Reading an antibody interface with NrdH

How does an antibody hold a surface that is part oily, part charged and part polar? That is the problem posed by NrdH, a small redox protein. The site spans helices and loops, mixing nonpolar side chains with lysines, an arginine and several amides. Burying the nonpolar parts can pay, but every polar group stripped of water needs a new partner.

Target sequence: MVVLYTTNCPRCIVLEKKLKQKGIEFEARTDFDVKEMIKKGFASAPLLEVDGEIMAFNEANQWINNN

Starting antibody Fv, heavy-chain (VH) and light-chain (VL) domains: VH: QVQLPESGPRLVKPSETLSLTCSVSGESITKNNAEWTWIRQHPGKGLEWIGNIYFGGIVEYSPSLKTRLTISIDTSKNQFYLRLNSATAADTAVYYCARLVAEEDDEGLPVLMLIVWGQGTTVTVSS VL: DIVMTQSPLSLPVTPGEPASISCRSSQSLNDSDDDAFLDWYLQKPGQSPQLLIYLVSKRLSGVPDRFSGSGSGTYFTLKISRVEAEDVGVYYCMQLNNDAFTFGQGTKVEIK

Co-folded model of the target and the binder:
């Protein structure tokens, strides 16, 4: 289960396009969900969740590249 | 054409707050494919990223400055701001604002580009 | 935090000769097949920095073809095939692959 938490910010756009280019199925979740994640202590958008493991931009980018 | 003039006091005393304004002209600061960036350059040294703000309120701060740093935005004035508390001589620098954008290149690849920079403003932290 | 280390820090050149600047990252910026968000900037004397190369090797529109970038993983290179007087200034690499963007220390290119 791959979930992209996105505000449509520049880095969010980059990860979304990479997921699509790699053909990885994912669910995009909106600005509200990202704000809730930030309130819960996550650093920023975008965030990528893969099977419950949440990754910030650099780790997410590397995960997408390897999958 | 997008322009990003920086403004604020040029001389700051040690322990006081360094405050700068970036005025954005030529486009709305609420443009969804842009983040607004502060970068500084110390005398005779290289560039240091300070932080970004997205108009939706998400900020990223340099870890070395995070405890003293606030970046904020006022969409009604089309401006974003830098506040750096407890200034020291090490904060003496030229401060730039800049625009980070996400676009596709000619091949459809997603790119991040830091392509529009202000002219820079010198801030000296001294007694 | 990804540390970017440039070499050399000072590069005196004779006009018409090639120049090469390297940039090393403390972590891999990509696998060998994929893009890295690695930029090269030039700051000419008295000016703000300007973007030359993005995604390791792509020239921004208007940048002369004597500039080329290459590399992957932890090692990246900017080459100038024939240095011209207008190319003097400080060159920076920058990575944009994580939450904290970082620059190299800069390479000052001067005409001898």
């Amino acid at each position: 289960m791959v979930v992209l938490y996105t505000t449509n910010c520049p880095r969010c756009i980059v990860l979304e396009k990479k997921l699509k280019q790699k053909g990885i199925e994912f669910e995009a979740r909106t600005d509200f969900d990202v704000k809730e994640m930030i309130k819960k202590g996550f650093a920023s958008a975008p965030l990528l969740e893969v099977d419950g493991e949440i990754m910030a931009f650099n780790e997410a980018n590397q995960w997408i590249n390897n999958n | 054409q997008v322009q990003l003039p920086e403004s604020g006091p040029r001389l700051v005393k040690p322990s006081e707050t360094l405050s700068l304004t970036c005025s954005v002209s030529g486009e709305s600061i609420t443009k969804n494919n842009a983040e607004w960036t502060w970068i500084r350059q110390h005398p005779g040294k290289g560039l240091e990223w300070i932080g970004n703000i997205y108009f939706g309120g998400i900020v990223e701060y340099s870890p070395s400055l995070k405890t003293r740093l606030t970046i904020s935005i006022d969409t009604s004035k089309n401006q974003f701001y830098l506040r750096l508390n407890s200034a020291t001589a090490a904060d003496t620098a030229v401060y730039y604002c800049a625009r980070l954008v996400a676009e596709e290149d000619d091949e459809g690849l997603p790119v991040l580009m830091l392509i529009v920079w202000g002219q820079g403003t010198t801030v000296t932290v001294s007694s | 935090d990804i540390v970017m280390t440039q070499s050399p820090l000072s590069l005196p050149v004779t006009p018409g000769e090639p120049a090469s600047i390297s940039c090393r990252s403390s972590q891999s910026l990509n696998d060998s097949d994929d893009d890295a968000f690695l930029d090269w900037y030039l700051q000419k004397p008295g000016q703000s920095p300007q973007l030359l190369i993005y995604l390791v090797s792509k020239r921004l529109s208007g940048v002369p073809d004597r500039f080329s970038g290459s590399g992957s993983g932890t090692y990246f290179t900017l080459k100038i095939s024939r240095v011209e007087a207008e190319d003097v200034g400080v060159y920076y690499c920058m990575q944009l692959n994580n939450d904290a963007f970082t620059f190299g220390q800069g390479t000052k290119v001067e005409i001898k």

Residues are numbered sequentially along each chain, rather than by an antibody convention, and the CDRs are the antigen-binding loops. All structures and effects on binding here are computed, and none has been tested by experiment. Each step is compared with the baseline, the best design so far. We begin with an antibody that the model cannot place reliably on the target.

1. Would heavy-chain N32D (CDR-H1) with light-chain N30L+A100S (CDR-L1 and CDR-L3) be considered an affinity-maturing change? Result: Yes, it is predicted to mature affinity, and all three replacements enter the baseline. A credible binding pose now appears. Light-chain Leu30 rests against target Gln62, heavy-chain Asp32 grazes target Asn8 and Ile13, and light-chain Ser100 finds no consistent partner. Leucine offers more nonpolar surface than asparagine, which may help, but the replacements arrive together and none can be credited alone.

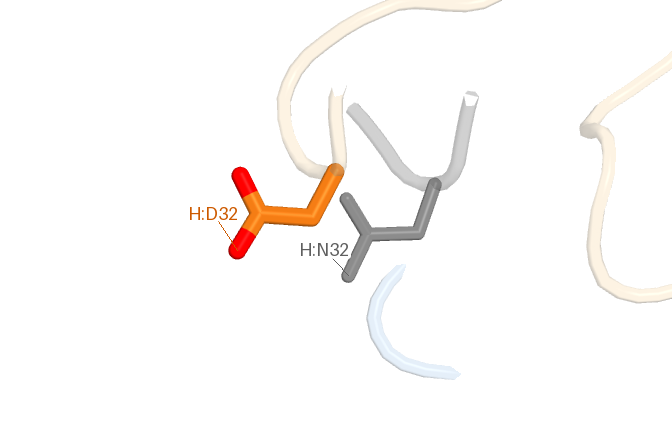
Heavy-chain N32D, with the old side chain gray and the new one orange; target residues are blue in the close-ups, but here none is near enough to draw. In every panel, a dashed line is a polar contact in that particular model; the discussion ignores those that don't recur across predictions.

2. For binding to the target, is light-chain L96I, in CDR-L3, an upgrade or a downgrade? Result: A predicted upgrade, and it is carried forward. Leu96 lies against target Phe57 and hydrogen-bonds through its backbone to Asn58; Ile96 instead meets target Arg11. Light-chain Phe37 gains contact with target Val14, and light-chain Asn97 with target Asn58, while light-chain Asp35 loses its hydrogen bond to target Asn65. Isoleucine has the same size as leucine but branches nearer the backbone, so the gain plausibly comes from reseating the neighboring residues.

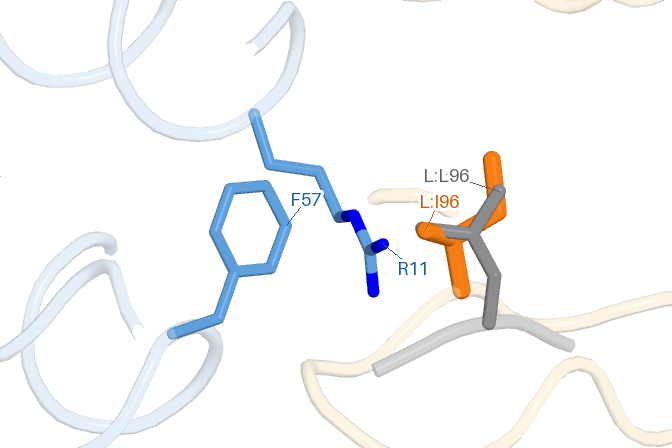
Light-chain L96I, shown with target Arg11 and Phe57.

3. What is your best estimate: does light-chain D35H, in CDR-L1, strengthen, weaken or preserve binding? Result: It weakens binding greatly, by this estimate, so Asp35 stays. The aspartate's backbone hydrogen-bonds to target Asn61, whereas the histidine variant has no dependable pose. Histidine could supply the same backbone bond, so the likelier trouble is its larger ring or the missing negative charge.

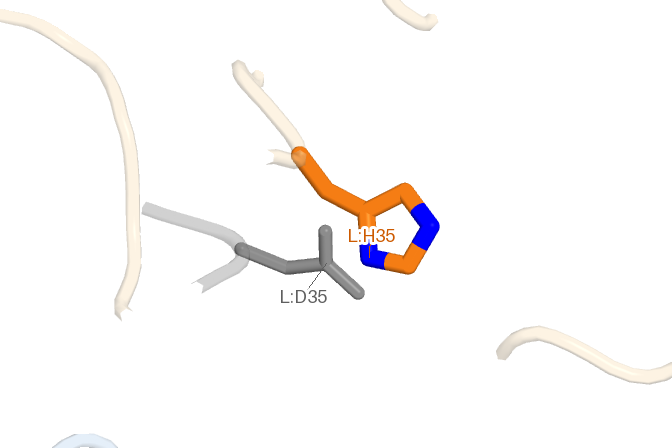
Light-chain D35H, with no target residue near enough to draw.

4. Does heavy-chain E35I, in CDR-H1, lose or gain affinity relative to the baseline? Result: It is predicted to lose a great deal, and is set aside. Glu35 lies against target Pro10 and forms a salt bridge with Arg11. Isoleucine cannot pair with a positive charge; the antibody adopts a different pose, with Ile35 against target Lys17. We can infer that the salt bridge helps fix the antibody's orientation.

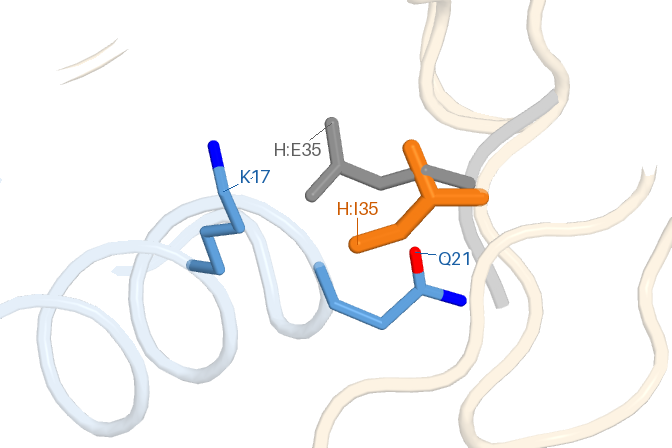
Heavy-chain E35I with target Lys17 and Gln21, the old binder laid onto the new pose.

5. Would light-chain D34N, in CDR-L1, count as affinity maturation? Result: No, predicted affinity stays about flat, and the baseline keeps Asp34. Aspartate and asparagine both just brush target Asn65. The replacement removes a charge while conserving shape, and that charge seems to do little at this edge of the interface.

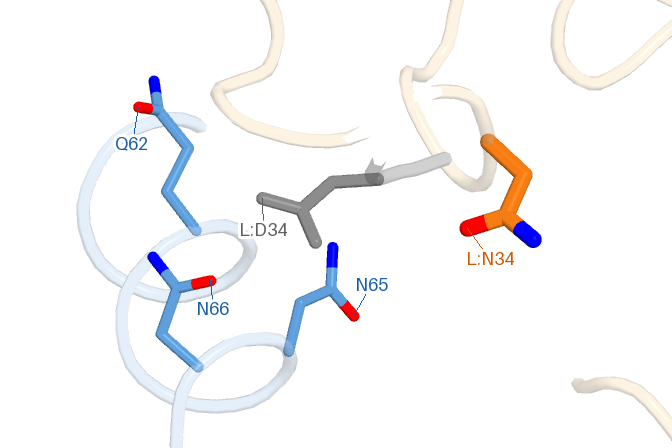
Light-chain D34N, shown with target Gln62, Asn65 and Asn66.

6. Is heavy-chain A102F (CDR-H3) with light-chain D34T+F37A (CDR-L1) an upgrade or a downgrade for binding? Result: A large predicted downgrade, and none of it is kept. In the baseline, heavy-chain Ala102 fits against target Pro10 and Ile13, light-chain Phe37 covers target Val14, Phe57 and Asn61, and light-chain Asp34 skims target Asn65. The variant cannot be placed with confidence. Adding a ring may crowd one nonpolar patch while removing a ring leaves another uncovered, but this step cannot apportion the blame among the replacements.

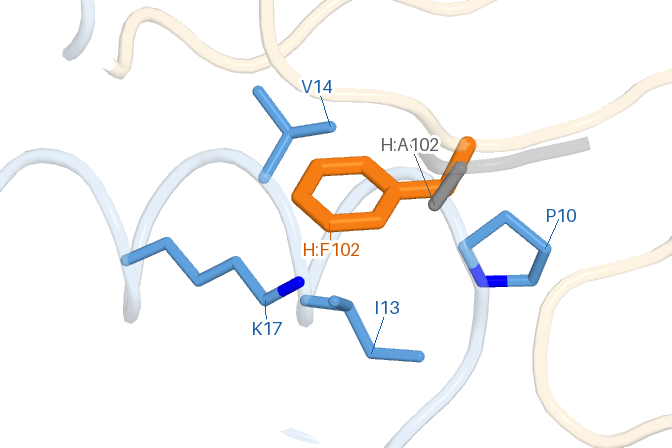
Heavy-chain A102F with target Pro10, Ile13, Val14 and Lys17, the variant laid onto the earlier design's pose.

7. Would you expect heavy-chain A34W, in CDR-H1, to strengthen, weaken or preserve binding? Result: It weakens binding, by this estimate, and Ala34 remains. Alanine makes only glancing contact with target Pro10, and the much larger tryptophan does no more. The contacts do not explain the loss, though the bulky ring may be awkward for the loop to accommodate.

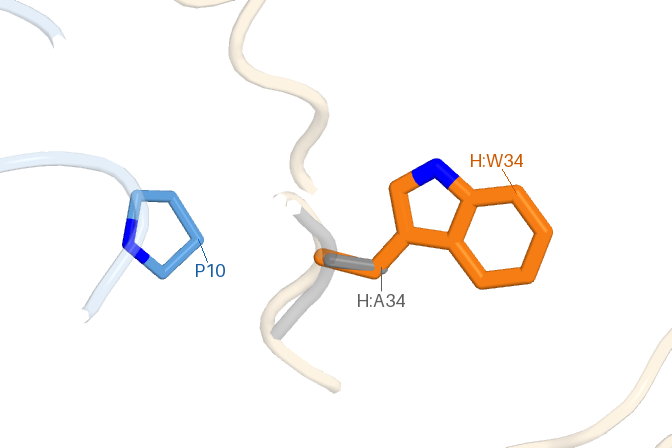
Heavy-chain A34W, shown with target Pro10.

8. Relative to the baseline, does light-chain N97Y, in CDR-L3, lose or gain affinity? Result: Neither gain nor loss is predicted, so Asn97 stays. Both side chains lie against target Asn58, but the tyrosine variant lacks this position's backbone hydrogen bond to target Arg11. Next door, light-chain Asn98 acquires hydrogen bonds with target Asn58, while giving up those to the backbone of target Ser44 and Pro46 and its packing against Phe57. The exchanges appear to cancel.

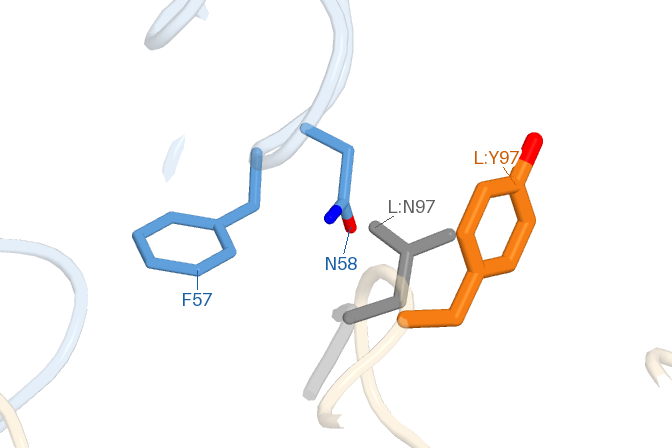
Light-chain N97Y, shown with target Phe57 and Asn58.

9. Is light-chain N98L, in CDR-L3, an affinity-maturing change? Result: No, it is predicted to erode affinity severely, and is dropped. Asn98 nestles among target Ala43, Ala56 and Phe57. Its backbone hydrogen-bonds to target Arg11, and its side chain to the backbone of target Ser44, Pro46 and Phe57. With leucine, no reliable pose emerges. Leucine is similar in shape but has no amide, which suggests that this apparently nonpolar niche needs a partner for its backbone groups.

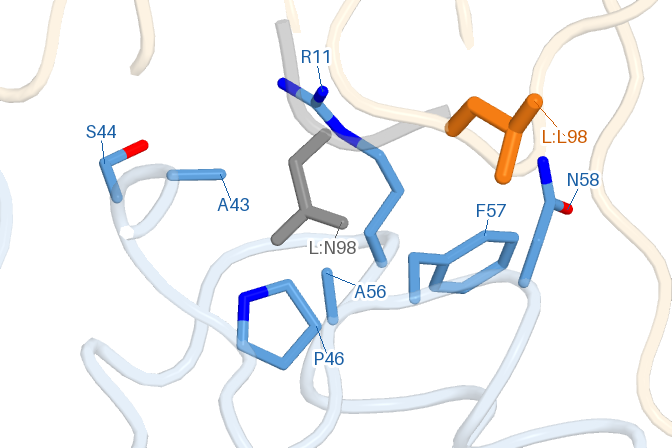
Light-chain N98L with target Arg11, Ala43, Ser44, Pro46, Ala56, Phe57 and Asn58, the variant laid onto the earlier design's pose.

10. And is light-chain N98V, at the same position, an upgrade or a downgrade for binding? Result: A large predicted downgrade; Asn98 is retained. Valine only grazes target Arg11 and Phe57 and makes none of the asparagine's hydrogen bonds. Heavy-chain Tyr54 also loses its bond to the backbone of target Asn8. Since a smaller nonpolar side chain fares badly too, the missing amide is a better explanation than excess bulk.

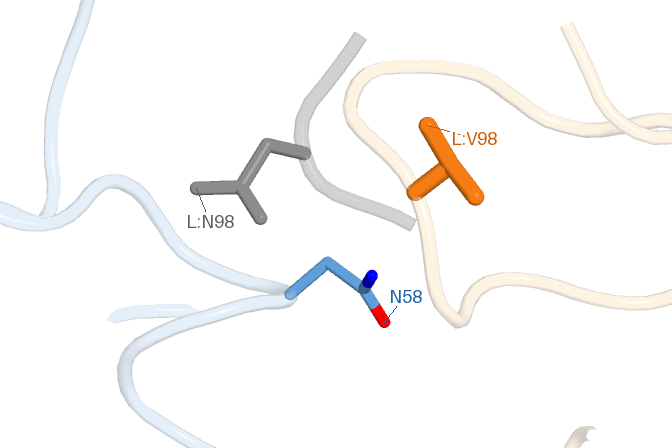
Light-chain N98V with target Asn58, the old binder laid onto the new pose.

11. By your estimate, does light-chain L29N, in CDR-L1, strengthen, weaken or preserve binding? Result: It strengthens binding in the model, and Asn29 joins the baseline. Leu29 brushes target Asn58, and Asn29 brushes Gln62, so direct contact explains little. The notable change is at light-chain Asn98, which gains hydrogen bonds to target Glu59 and the Asn58 backbone while releasing Ala43 and the Ser44 backbone. Light-chain Asn97 also stops packing against target Asn58. The benefit may be indirect, with CDR-L3 settling differently against the target helix.

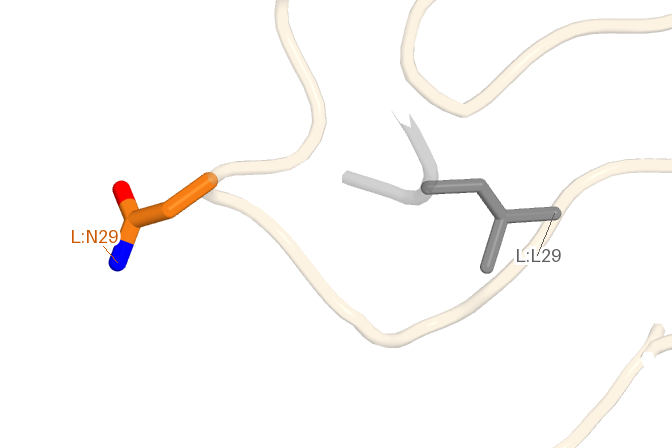
Light-chain L29N, the old binder laid onto the new pose, with no target residue near enough to draw.

12. Does heavy-chain P110L, in CDR-H3, gain or lose affinity against the baseline? Result: It suffers a large predicted loss, so Pro110 stays. Proline lies along a target helix, touching Val14, Lys17, Lys18 and Gln21; leucine shifts to Ile13, Val14 and Lys17. Backbone hydrogen bonds vanish from heavy-chain Gly108 to target Gln21, light-chain Asp35 to target Asn61, and light-chain Asn97 to target Arg11. New contacts from heavy-chain Tyr54 and Ile58, to target Thr7 and Val34 respectively, do not compensate. Proline's ring restricts the backbone and probably holds this long loop in a shape that fits.

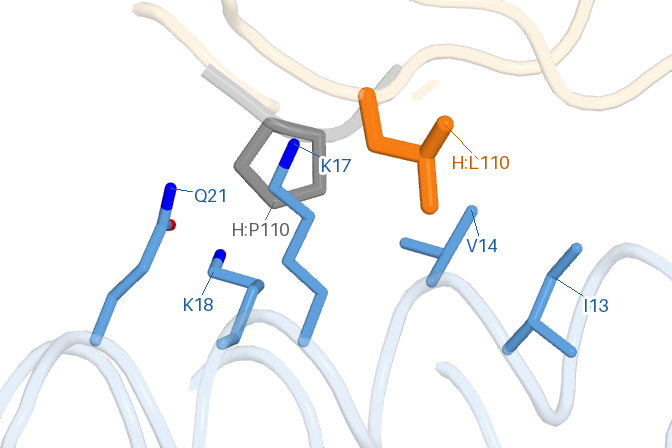
Heavy-chain P110L, shown with target Ile13, Val14, Lys17, Lys18 and Gln21.

13. Would light-chain D35Y+N97Y+N98M, spanning CDR-L1 and CDR-L3, mature affinity? Result: No, predicted affinity erodes sharply, and the baseline stands. The model no longer finds a trustworthy pose. In the baseline, Asp35 engages target Asn61 and Asn65, Asn97 bonds through its backbone to target Arg11, and Asn98 hydrogen-bonds to target Arg11, Phe57, Asn58 and Glu59. N97Y alone was neutral on an earlier baseline, so suspicion falls on the ring at 35 and the missing amide at 98, although neither is isolated here.

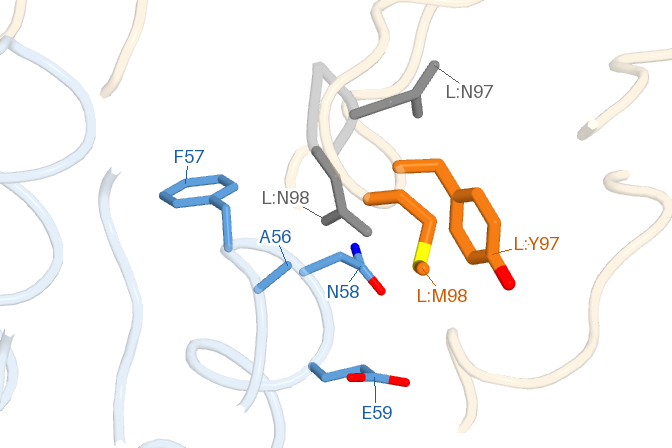
Light-chain N97Y+N98M, shown with target Ala56, Phe57, Asn58 and Glu59.

14. For binding, is light-chain I96W, in CDR-L3, an upgrade or a downgrade? Result: A predicted downgrade, and Ile96 is kept. In the current baseline, Ile96 makes a backbone hydrogen bond to target Asn58, and tryptophan preserves it. The cost shows up across the interface: heavy-chain Glu60 loses its salt bridge with target Arg11, and heavy-chain Tyr54 its packing against target Asn8 and Pro10, although heavy-chain Leu100 now reaches that proline. The large indole may disturb how the two antibody chains meet the target together.

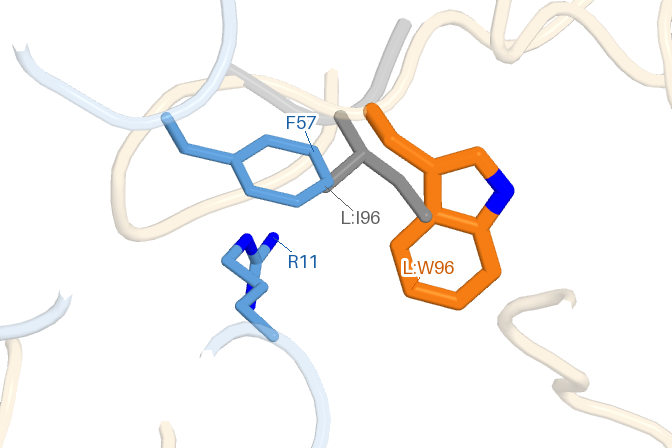
Light-chain I96W, shown with target Arg11 and Phe57.

15. Should light-chain S32A, in CDR-L1, strengthen, weaken or preserve binding? Result: It roughly preserves binding, by this estimate, and the baseline keeps Ser32. Serine touches target Gln62, while alanine has no lasting target contact. That contact, and the hydroxyl group, apparently contribute little.

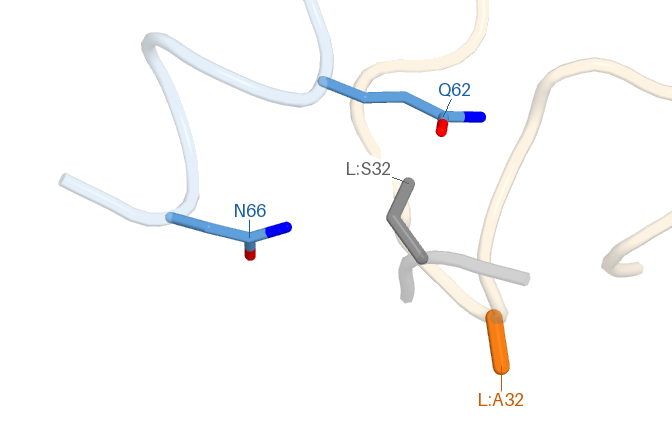
Light-chain S32A, shown with target Gln62 and Asn66.

16. Does heavy-chain D32E, in CDR-H1, lose or gain affinity relative to the baseline? Result: Neither, to a good approximation, in the prediction; Asp32 remains. Both acids lightly touch target Asn8 and Ile13. Glutamate keeps the charge and adds a methylene, but the extra reach finds no new partner.

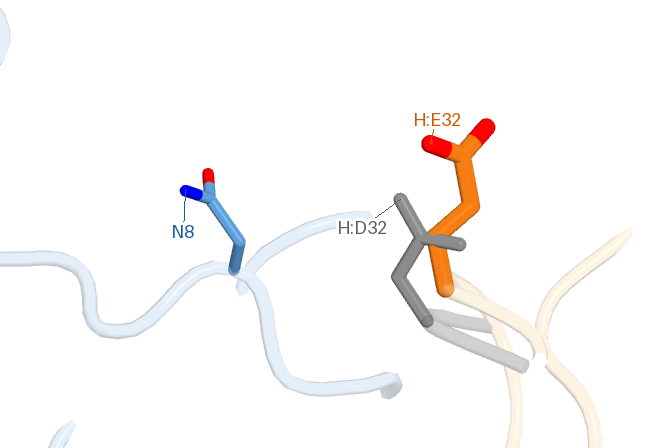
Heavy-chain D32E, shown with target Asn8.

17. Would heavy-chain V101T, in CDR-H3, be considered affinity-maturing? Result: Yes, it matures predicted affinity, and Thr101 is adopted. Valine has no consistent target contact, and threonine merely skims target Pro10. However, heavy-chain Asn33 now hydrogen-bonds to the backbone of target Asn8 and rests against Ile13. Heavy-chain Tyr54 gains a bond to the backbone of target Thr7 while leaving Pro10. Exchanging a methyl for a hydroxyl conserves the branched shape and may let the neighboring loops settle more favorably.

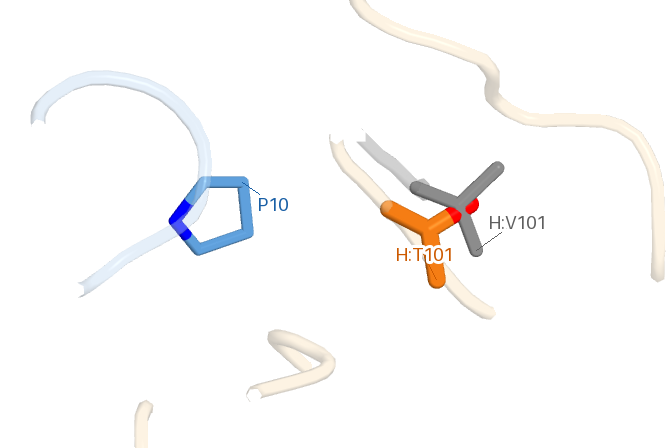
Heavy-chain V101T, shown with target Pro10.

The best design overall carries heavy-chain N32D+V101T and light-chain L29N+N30L+L96I+A100S. It is predicted to bind far better than the starting antibody, and its modeled interface is confident.

Final sequences: VH: QVQLPESGPRLVKPSETLSLTCSVSGESITKDNAEWTWIRQHPGKGLEWIGNIYFGGIVEYSPSLKTRLTISIDTSKNQFYLRLNSATAADTAVYYCARLTAEEDDEGLPVLMLIVWGQGTTVTVSS VL: DIVMTQSPLSLPVTPGEPASISCRSSQSNLDSDDDAFLDWYLQKPGQSPQLLIYLVSKRLSGVPDRFSGSGSGTYFTLKISRVEAEDVGVYYCMQINNDSFTFGQGTKVEIK

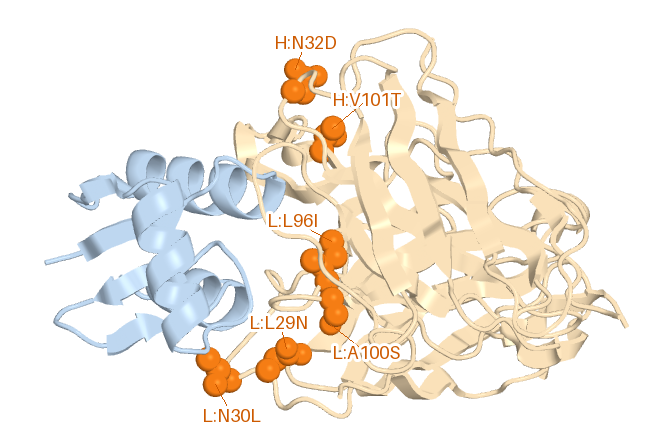
The whole final complex, with the target pale blue, the binder pale orange, and side chains that differ from the start as orange spheres.

So what does NrdH want from a binder? The predictions favor acids facing its basic residues: heavy-chain Glu35 and Glu60 at target Arg11, heavy-chain Glu104 at target Lys17, and light-chain Asp35 at target Lys18. They also favor hydrogen-bonding side chains for its exposed backbone, notably the light-chain Asn98 amide at target Phe57 and Asn58, and heavy-chain Asn33 and Tyr54 around target Thr7 and Asn8.

Between these polar anchors, the models favor well-fitted nonpolar cover. Heavy-chain Pro110 follows the target helix from Val14 to Gln21, while heavy-chain Leu100, Ala102 and Leu112 and light-chain Phe37 share the patch formed by target Pro10, Ile13, Val14 and Phe57. Of these binder residues, only Pro110 is tested alone.

The predictions argue against nonpolar replacements at heavy-chain 35 or light-chain 98, rings at light-chain 35, tryptophan at heavy-chain 34 or light-chain 96, and giving up the proline at heavy-chain 110. Conservative changes at heavy-chain 32 and light-chain 32 and 34 make little computed difference. The single replacements that improve predicted binding, light-chain L96I and L29N and heavy-chain V101T, all keep roughly the same size and seem to work by helping their neighbors fit.